The target is a DUF3592 domain-containing protein from an unclassified Massilia.

Target sequence: MSRKKQYQGARGGFCLVFAAAILASMGWYWGGFYAQGFRPFMQYETAQGLILDAGQSRCGRRKQTEQWVRYQYTVKGIVYHGDRYVLGDQCGSIDQTPLYLGDNRVLVYYSVKRPAFSVLIRRWGNGTILITLMAASLFAGSLYGWVVATRKA

Starting minibinder: DDYEALLAEFQEQLRIFLEEFQASGKKSYSDLENSSLKIEIEGKSYNFAEFEELYQKYYQARQRARRA

The two are predicted to dock like this:
């Protein structure tokens, strides 16, 4: 009797702590993108950019690679430098390609309010999408487990 | 090789389109999508959104062929 109640209380506590940990982790993860200049509902403008350098380097797990790029573009006479293919995490494969114009030129999408923030592809990286969907599923499952444990207590 | 030439045409026609678009003084992505300007590939006309999808397909096909 008391062991079963104690076990159910411990399960509820674990579920709640796990759900809170997921929220904190996602807050930190998405907070990083906000610090880089990302904002919800950003409006983009376009500029022709010049690719200065590009290549590949290792990231995350040992078999993953990051495609990296350095480009420059001009907005109202001010030169900006960018290093971003997609929104979010750059690690992993990129399913889409920038619109290359030939002669190391590329179409750059920059934020109207924050011109230093730019991307070459107006998509979220596949890694960011997958991590966010997985975290949402785990959070929902943790909340369900907590509700179930609380109801029976 | 044939799709290499076609992709180069895509890039050239996109550049021409962007020069005309920028000459109109417009910069926004919304203006780009809603532009009446067309991109001509092999005698067919495309708006920017249709062209972007076609470009993605051809560029990815070229990249896969280079790995083979």

Every structure here is modeled rather than measured, so read each effect on binding as a prediction.

## Step 1: Gln56 and Tyr59

What happens with glutamate in place of Gln56 and arginine in place of Tyr59, both in the binder's third helix? Predicted binding is much weaker, and no reliable complex emerges. Gln56 originally rests against the target's Gln96 and hydrogen-bonds to its Thr97 backbone, while Tyr59 lies against Thr97 and Tyr100. Charged side chains may suit this loop poorly. The starting design remains the template, meaning the best design so far and the basis for the next step.

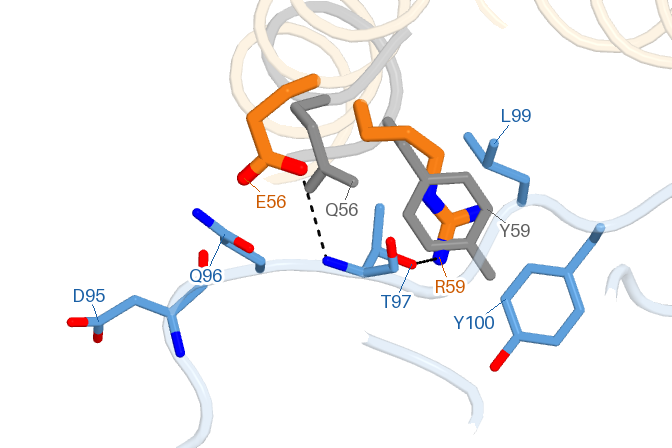
Glutamate at 56 and arginine at 59 near the target's Gln96, Thr97 and Tyr100, with old side chains gray, new ones orange and target residues blue. These views use one predicted model apiece and draw its polar contacts as dashes; the text counts only contacts that most of the models share.

## Step 2: Gln11 and Phe48

How does the binder fare with phenylalanine in place of Gln11 and valine in place of Phe48? The pair is predicted to be severely damaging, leaving the binder's position uncertain. In the template, Gln11 on the first helix meets the target's Tyr100 and Leu101, and Phe48 on the third covers Leu99 and Leu107. Valine may be too short to span those leucines, though the new ring could also interfere.

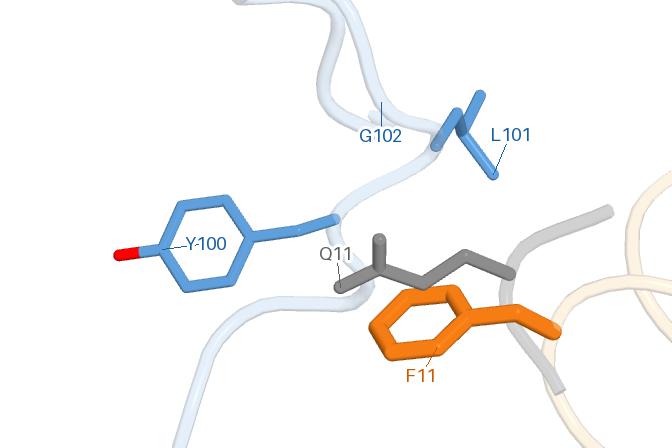
Phenylalanine in place of Gln11, beside the target's Tyr100, Leu101 and Gly102.

## Step 3: Leu14 and Phe48

What about phenylalanine in place of Leu14, in the first helix, and tyrosine in place of Phe48? Predicted affinity is lower. Phe14 keeps the leucine's contacts with the target's Leu99 and Leu101 and adds Leu107. Tyr48 stays on Leu99 and hydrogen-bonds to Tyr109, but leaves Leu107. The binder's Leu18 gains the target's Gln48, while its Gln11 loses Leu101. The extra bulk seems to rearrange this hydrophobic patch without improving the fit.

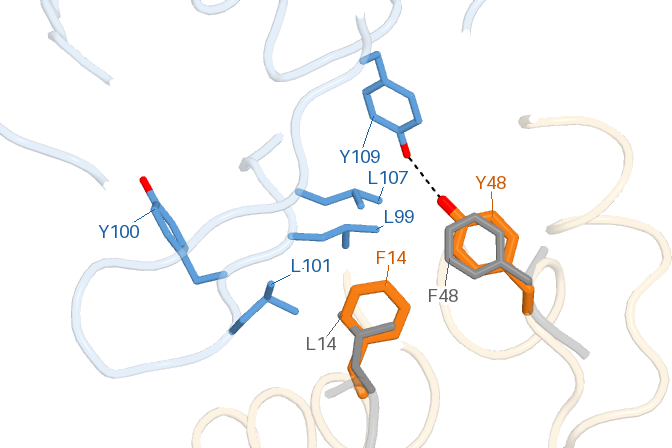
Phenylalanine at 14 and tyrosine at 48, with the target's Leu99, Leu101, Leu107 and Tyr109.

## Step 4: Leu32 and Tyr59

Suppose we put aspartate in place of Leu32 and arginine in place of Tyr59? This is expected to hurt badly, and the binder has no convincing placement. Leu32, in the second helix, only grazes the target's Thr46, whereas Tyr59 sits against Thr97 and Tyr100. Suspicion falls on the arginine, shared with step 1, although it is never tested alone.

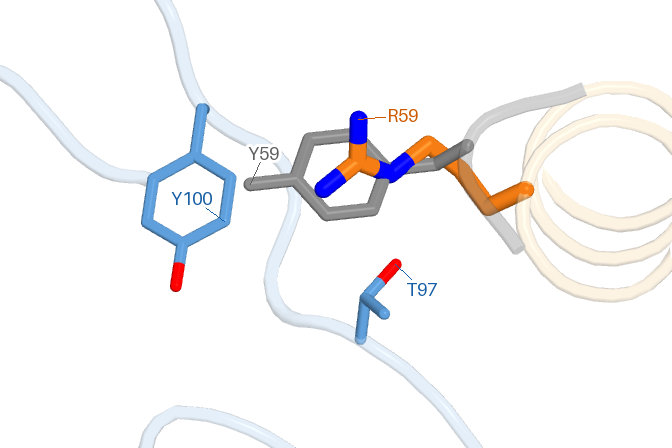
Arginine in place of Tyr59, next to the target's Thr97 and Tyr100.

## Step 5: Ser28 and Glu33

What comes of tyrosine in place of Ser28 and aspartate in place of Glu33? Predicted binding is weaker. Loop residue 28 trades faint contact with the target's Tyr44 and Glu45 for faint contact with Thr46 and Gln48, and the shorter acid at 33 no longer brushes Arg122. The binder's Glu52 gains a hydrogen bond to Tyr109, but its Lys27 loses its backbone hydrogen bonding with Thr46. The loop has probably slipped along the target strand.

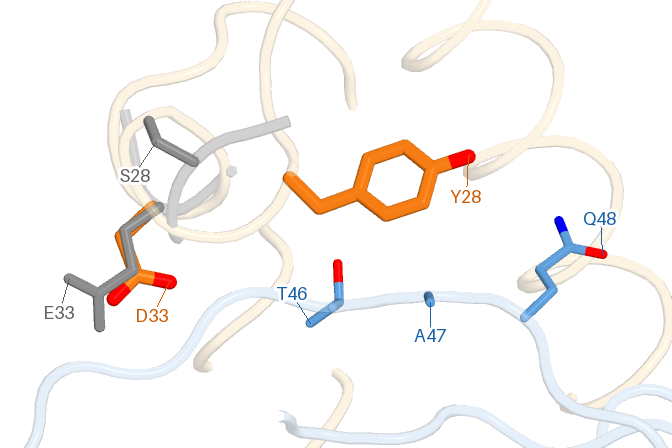
Tyrosine at 28 and aspartate at 33, with the target's Thr46, Ala47 and Gln48 and the old binder laid onto the new pose.

## Step 6: Gln56 and Tyr59

How do isoleucine in place of Gln56 and glycine in place of Tyr59 compare with the template? Predicted affinity is far lower, with no dependable binding arrangement. Isoleucine's side chain cannot make glutamine's hydrogen bond to the target's Thr97 backbone. Glycine removes the ring that meets Thr97 and Tyr100, and it also tends to loosen helices. Either could contribute.

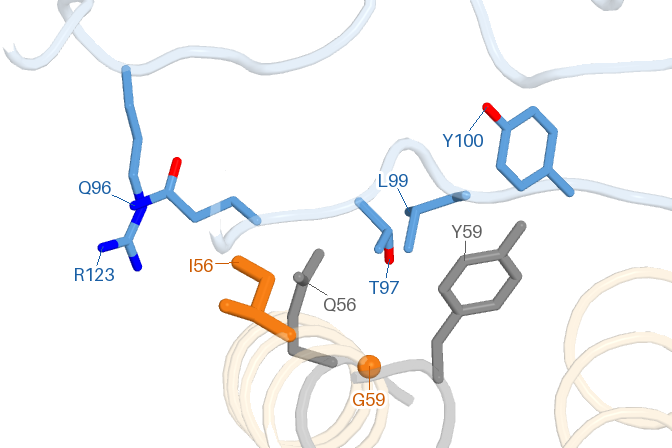
Isoleucine at 56 and glycine at 59, near the target's Gln96, Thr97, Leu99 and Tyr100.

## Step 7: Arg15 and Gln22

In the first helix, what is the effect of histidine in place of Arg15 and asparagine in place of Gln22? Together they are predicted to be damaging. Histidine replaces a close approach of like charges with a hydrogen bond to the target's Arg105, which looks favorable. However, the shorter Asn22 loses glutamine's hydrogen bond to the target's Gln48, and the binder's Tyr29 loses its packing against Tyr44. Those losses may outweigh the gain.

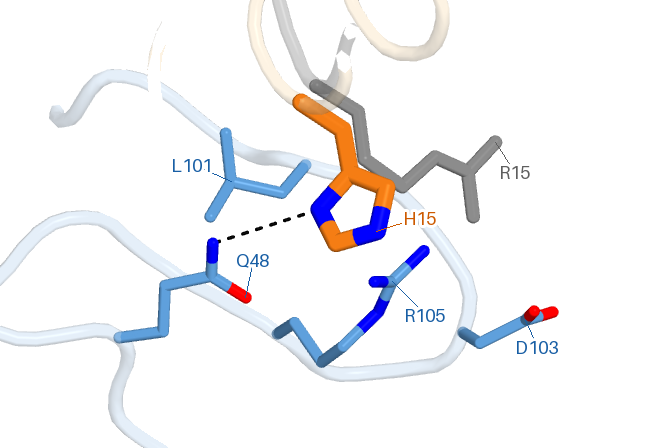
Histidine in place of Arg15, with the target's Leu101, Asp103 and Arg105.

## Step 8: Leu32 and Gln60

Where do tyrosine in place of Leu32 and glutamate in place of Gln60 lead? To weaker predicted binding. Tyr32 turns a glancing touch on the target's Thr46 into packing and a hydrogen bond, but the binder's Lys27 loses its backbone bonding to that same threonine. Glu60 gives up glutamine's hydrogen bond to the Asp95 backbone, plausibly because a carboxylate cannot donate one and is repelled by aspartate.

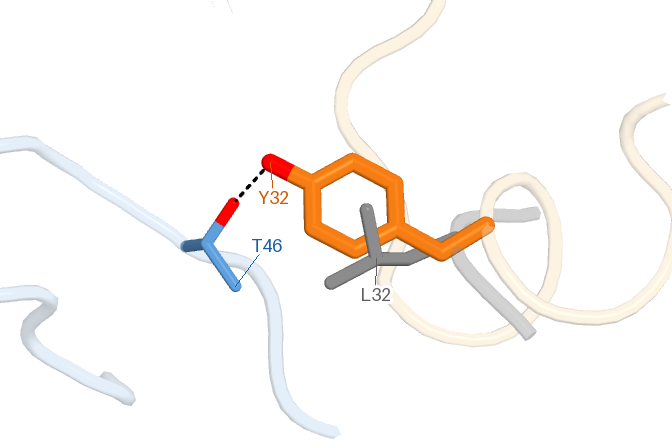
Tyrosine in place of Leu32, beside the target's Thr46.

## Step 9: Phe48 and Tyr55

What follows from valine in place of Phe48 and proline in place of Tyr55? Predicted binding is drastically weaker, and the complex cannot be modeled with confidence. Both rings normally touch the target's Leu99, and Tyr55 also meets Thr97 and hydrogen-bonds to the Tyr100 backbone. Beyond removing that aromatic surface, the mutations put a proline inside the third helix, where it may cause a kink.

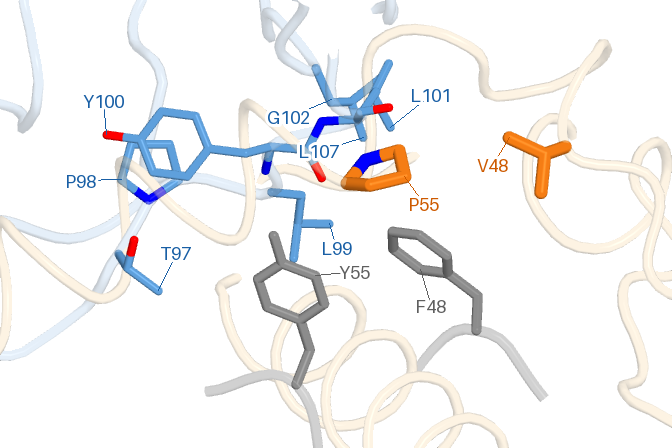
Valine at 48 and proline at 55, laid onto the template's pose near the target's Thr97, Leu99, Tyr100 and Leu107.

## Step 10: Phe48 and Tyr59

And with tyrosine in place of Phe48 and alanine in place of Tyr59? The combination is expected to hurt. This time Tyr48 keeps both of the target's leucines, 99 and 107, while hydrogen-bonding to Tyr109. Ala59 loses Tyr100 and scarcely reaches Thr97. The missing ring is the more visible cost, although tyrosine at 48 also accompanied a predicted decline in step 3.

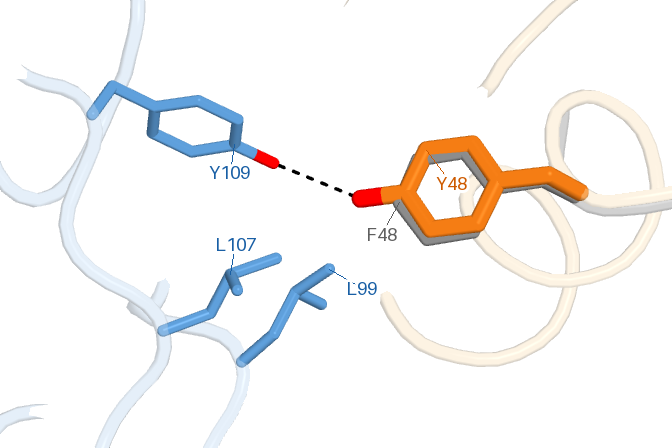
Tyrosine in place of Phe48, with the target's Leu99, Leu107 and Tyr109.

## Step 11: Gln22 and Glu33

What do alanine in place of Gln22 and proline in place of Glu33 do? Predicted affinity drops. The hydrogen bond to the target's Gln48 disappears, as does the light touch on Arg122. The binder's Lys27 also loses part of its hydrogen bonding with Thr46, perhaps because proline in the second helix disturbs the preceding loop.

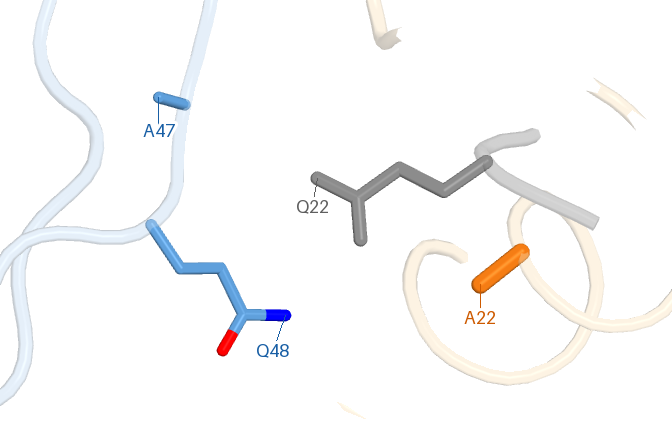
Alanine in place of Gln22, near the target's Ala47 and Gln48.

## Step 12: Gln22 and Ala49

How does the binder respond to glutamate in place of Gln22 and aspartate in place of Ala49? Predicted binding is weaker. Glu22 preserves the hydrogen bond to the target's Gln48, and position 49, in the third helix, makes no lasting target contact before or after. The contacts do not explain this result.

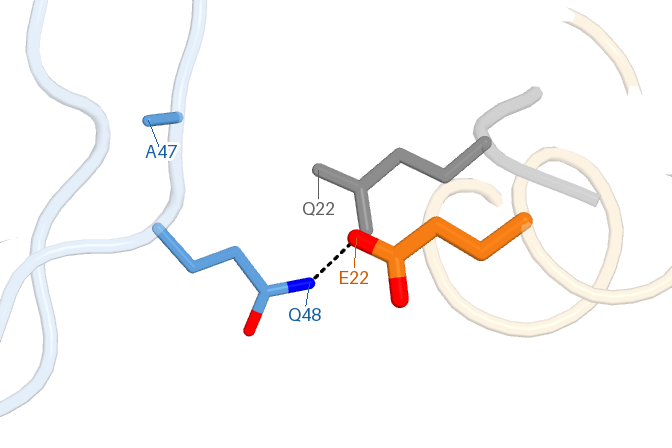
Glutamate in place of Gln22, near the target's Ala47 and Gln48.

## Step 13: Gln56 and Gln60

What happens with asparagine in place of Gln56 and phenylalanine in place of Gln60? Predicted binding is stronger. Asparagine is still an amide, and it keeps both the contact with the target's Gln96 and the hydrogen bond to the Thr97 backbone. Phe60 exchanges a hydrogen bond to the Asp95 backbone for packing along Asp95, Gln96 and Thr97. A flat ring may cover this polar loop well, though the credit belongs to the pair. Both mutations enter the template.

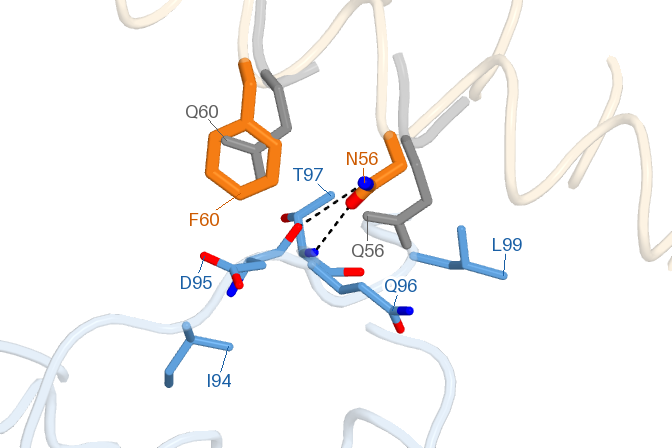
Asparagine at 56 and phenylalanine at 60, with the target's Asp95, Gln96 and Thr97.

## Step 14: Leu14 and Tyr29

On this template, what about isoleucine in place of Leu14 and isoleucine in place of Tyr29? The pair is predicted to be damaging. Ile14 holds the target's Leu101 but loses Leu99. Ile29, in the second helix, still touches Tyr44, Tyr109 and Arg122, but loses the backbone pairing with Tyr44 and the hydrogen bond to Arg122. A new salt bridge from the binder's Glu33 to Arg122 evidently does not compensate. Isoleucine's branch near the backbone may fit these sites awkwardly.

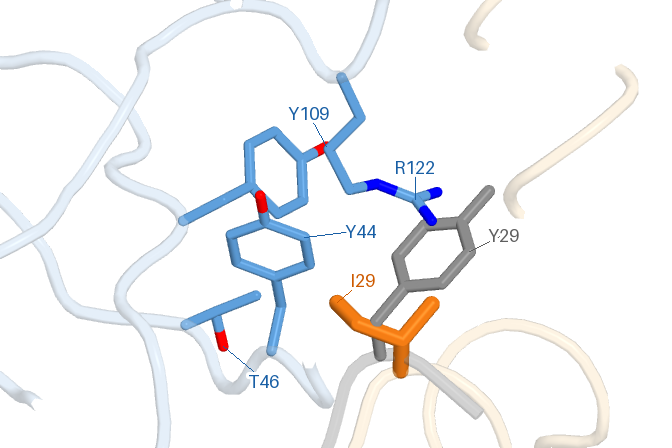
Isoleucine in place of Tyr29, among the target's Tyr44, Tyr109 and Arg122.

## Step 15: Lys27 and Tyr55

How do tyrosine in place of Lys27 and threonine in place of Tyr55 fare? Predicted affinity is much lower. In this template Lys27 lies against the target's Glu45 and forms a salt bridge with it. Tyrosine loses both interactions and keeps only part of the backbone bonding with Thr46. Thr55 retains Leu99 but loses Thr97 and the hydrogen bond to Tyr100, and the binder's Arg15 loses a hydrogen bond to the Leu101 backbone. Weakening separate anchors at once may explain the size of the drop.

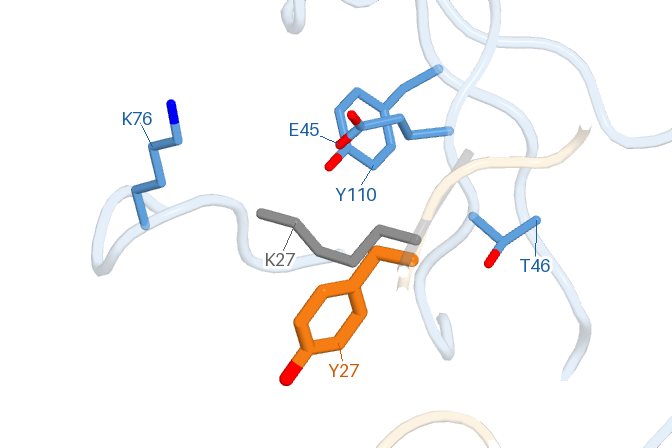
Tyrosine in place of Lys27, near the target's Glu45, Thr46, Lys76 and Tyr110.

## Step 16: Gln11 and Tyr29

What comes of asparagine in place of Gln11 and alanine in place of Tyr29? The pair is predicted to be advantageous. Asn11 keeps the target's Tyr100 and Leu101. Ala29 gives up Arg122 but still touches Tyr44 and Tyr109 and, unlike isoleucine, preserves the backbone pairing with Tyr44. The binder's Glu33 again bridges to Arg122, while its Arg15 loses the bond to Leu101. Gaining that salt bridge without sacrificing the pairing may be what matters, though asparagine could contribute too. Both mutations join the template.

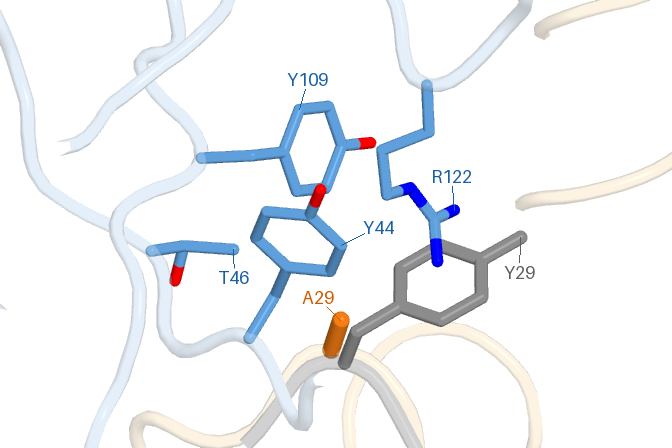
Alanine in place of Tyr29, among the target's Tyr44, Tyr109 and Arg122.

## Step 17: Lys27 and Ser30

What is the effect of proline in place of Lys27 and aspartate in place of Ser30? They are expected to hurt. Pro27 still touches the target's Glu45, but the backbone hydrogen bonding with Thr46 is gone. Position 30 has no stable target contact either way. The binder's Tyr55 regains a hydrogen bond to the Tyr100 backbone that the current template lacks, apparently without making up the difference.

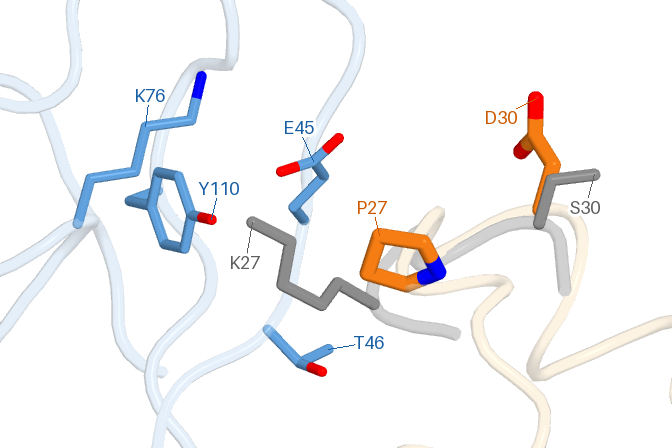
Proline at 27 and aspartate at 30, with the target's Glu45, Thr46, Lys76 and Tyr110.

## Step 18: Lys27 and Ala49

What if proline in place of Lys27 comes with leucine in place of Ala49? Predicted binding is weaker. Here Pro27 retains both the contact with the target's Glu45 and the bonding with Thr46, and position 49 stays clear of the target. The contacts offer no clear cause. Both proline variants remove a positive charge beside Glu45, which is one possible explanation.

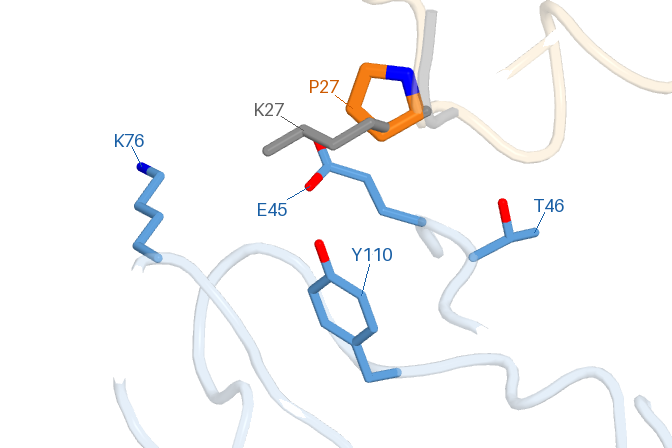
Proline in place of Lys27, near the target's Glu45, Thr46, Lys76 and Tyr110.

## What this target wants

The best design overall is the template from step 16, carrying Asn11, Ala29, Asn56 and Phe60. Its interface is modeled with confidence, and its predicted binding is much stronger than that of the starting design.

Final sequence: DDYEALLAEFNEQLRIFLEEFQASGKKSASDLENSSLKIEIEGKSYNFAEFEELYNKYYFARQRARRA

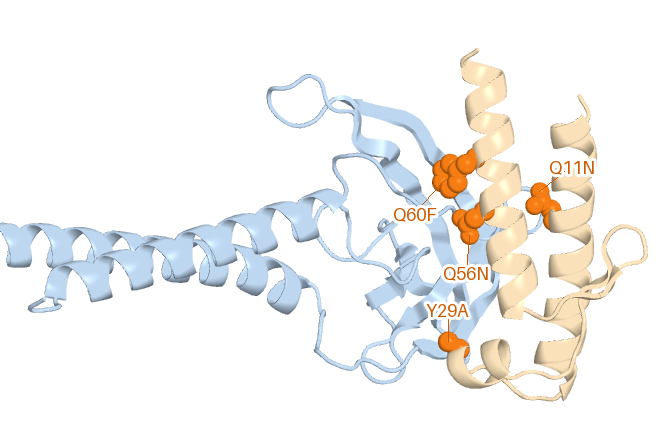
The final complex, with the target pale blue, the binder pale orange and side chains that differ from the start as orange spheres.

Because the mutations came in pairs, preferences at single positions are inferences. The predictions favor hydrophobic cover for the target's Leu99, Leu101 and Leu107, supplied by the binder's Leu14, Leu18 and Phe48. Along the target's loop from Asp95 to Tyr100, they favor aromatic rings at binder positions 55, 59 and 60 and small amides at 11 and 56.

At the target's Tyr44 to Thr46 strand, the predictions favor backbone pairing through binder positions 27 and 29, with lysine at 27 beside Glu45, a small side chain at 29, and glutamate at 33 to meet Arg122. They disfavor shrinking the rings at 48, 55 or 59, adding charge at 56, 59 or 60, and introducing proline into the helices or at 27. Bulky additions at 28 or 32 also look costly, since each accompanied the loss of backbone pairing with Thr46.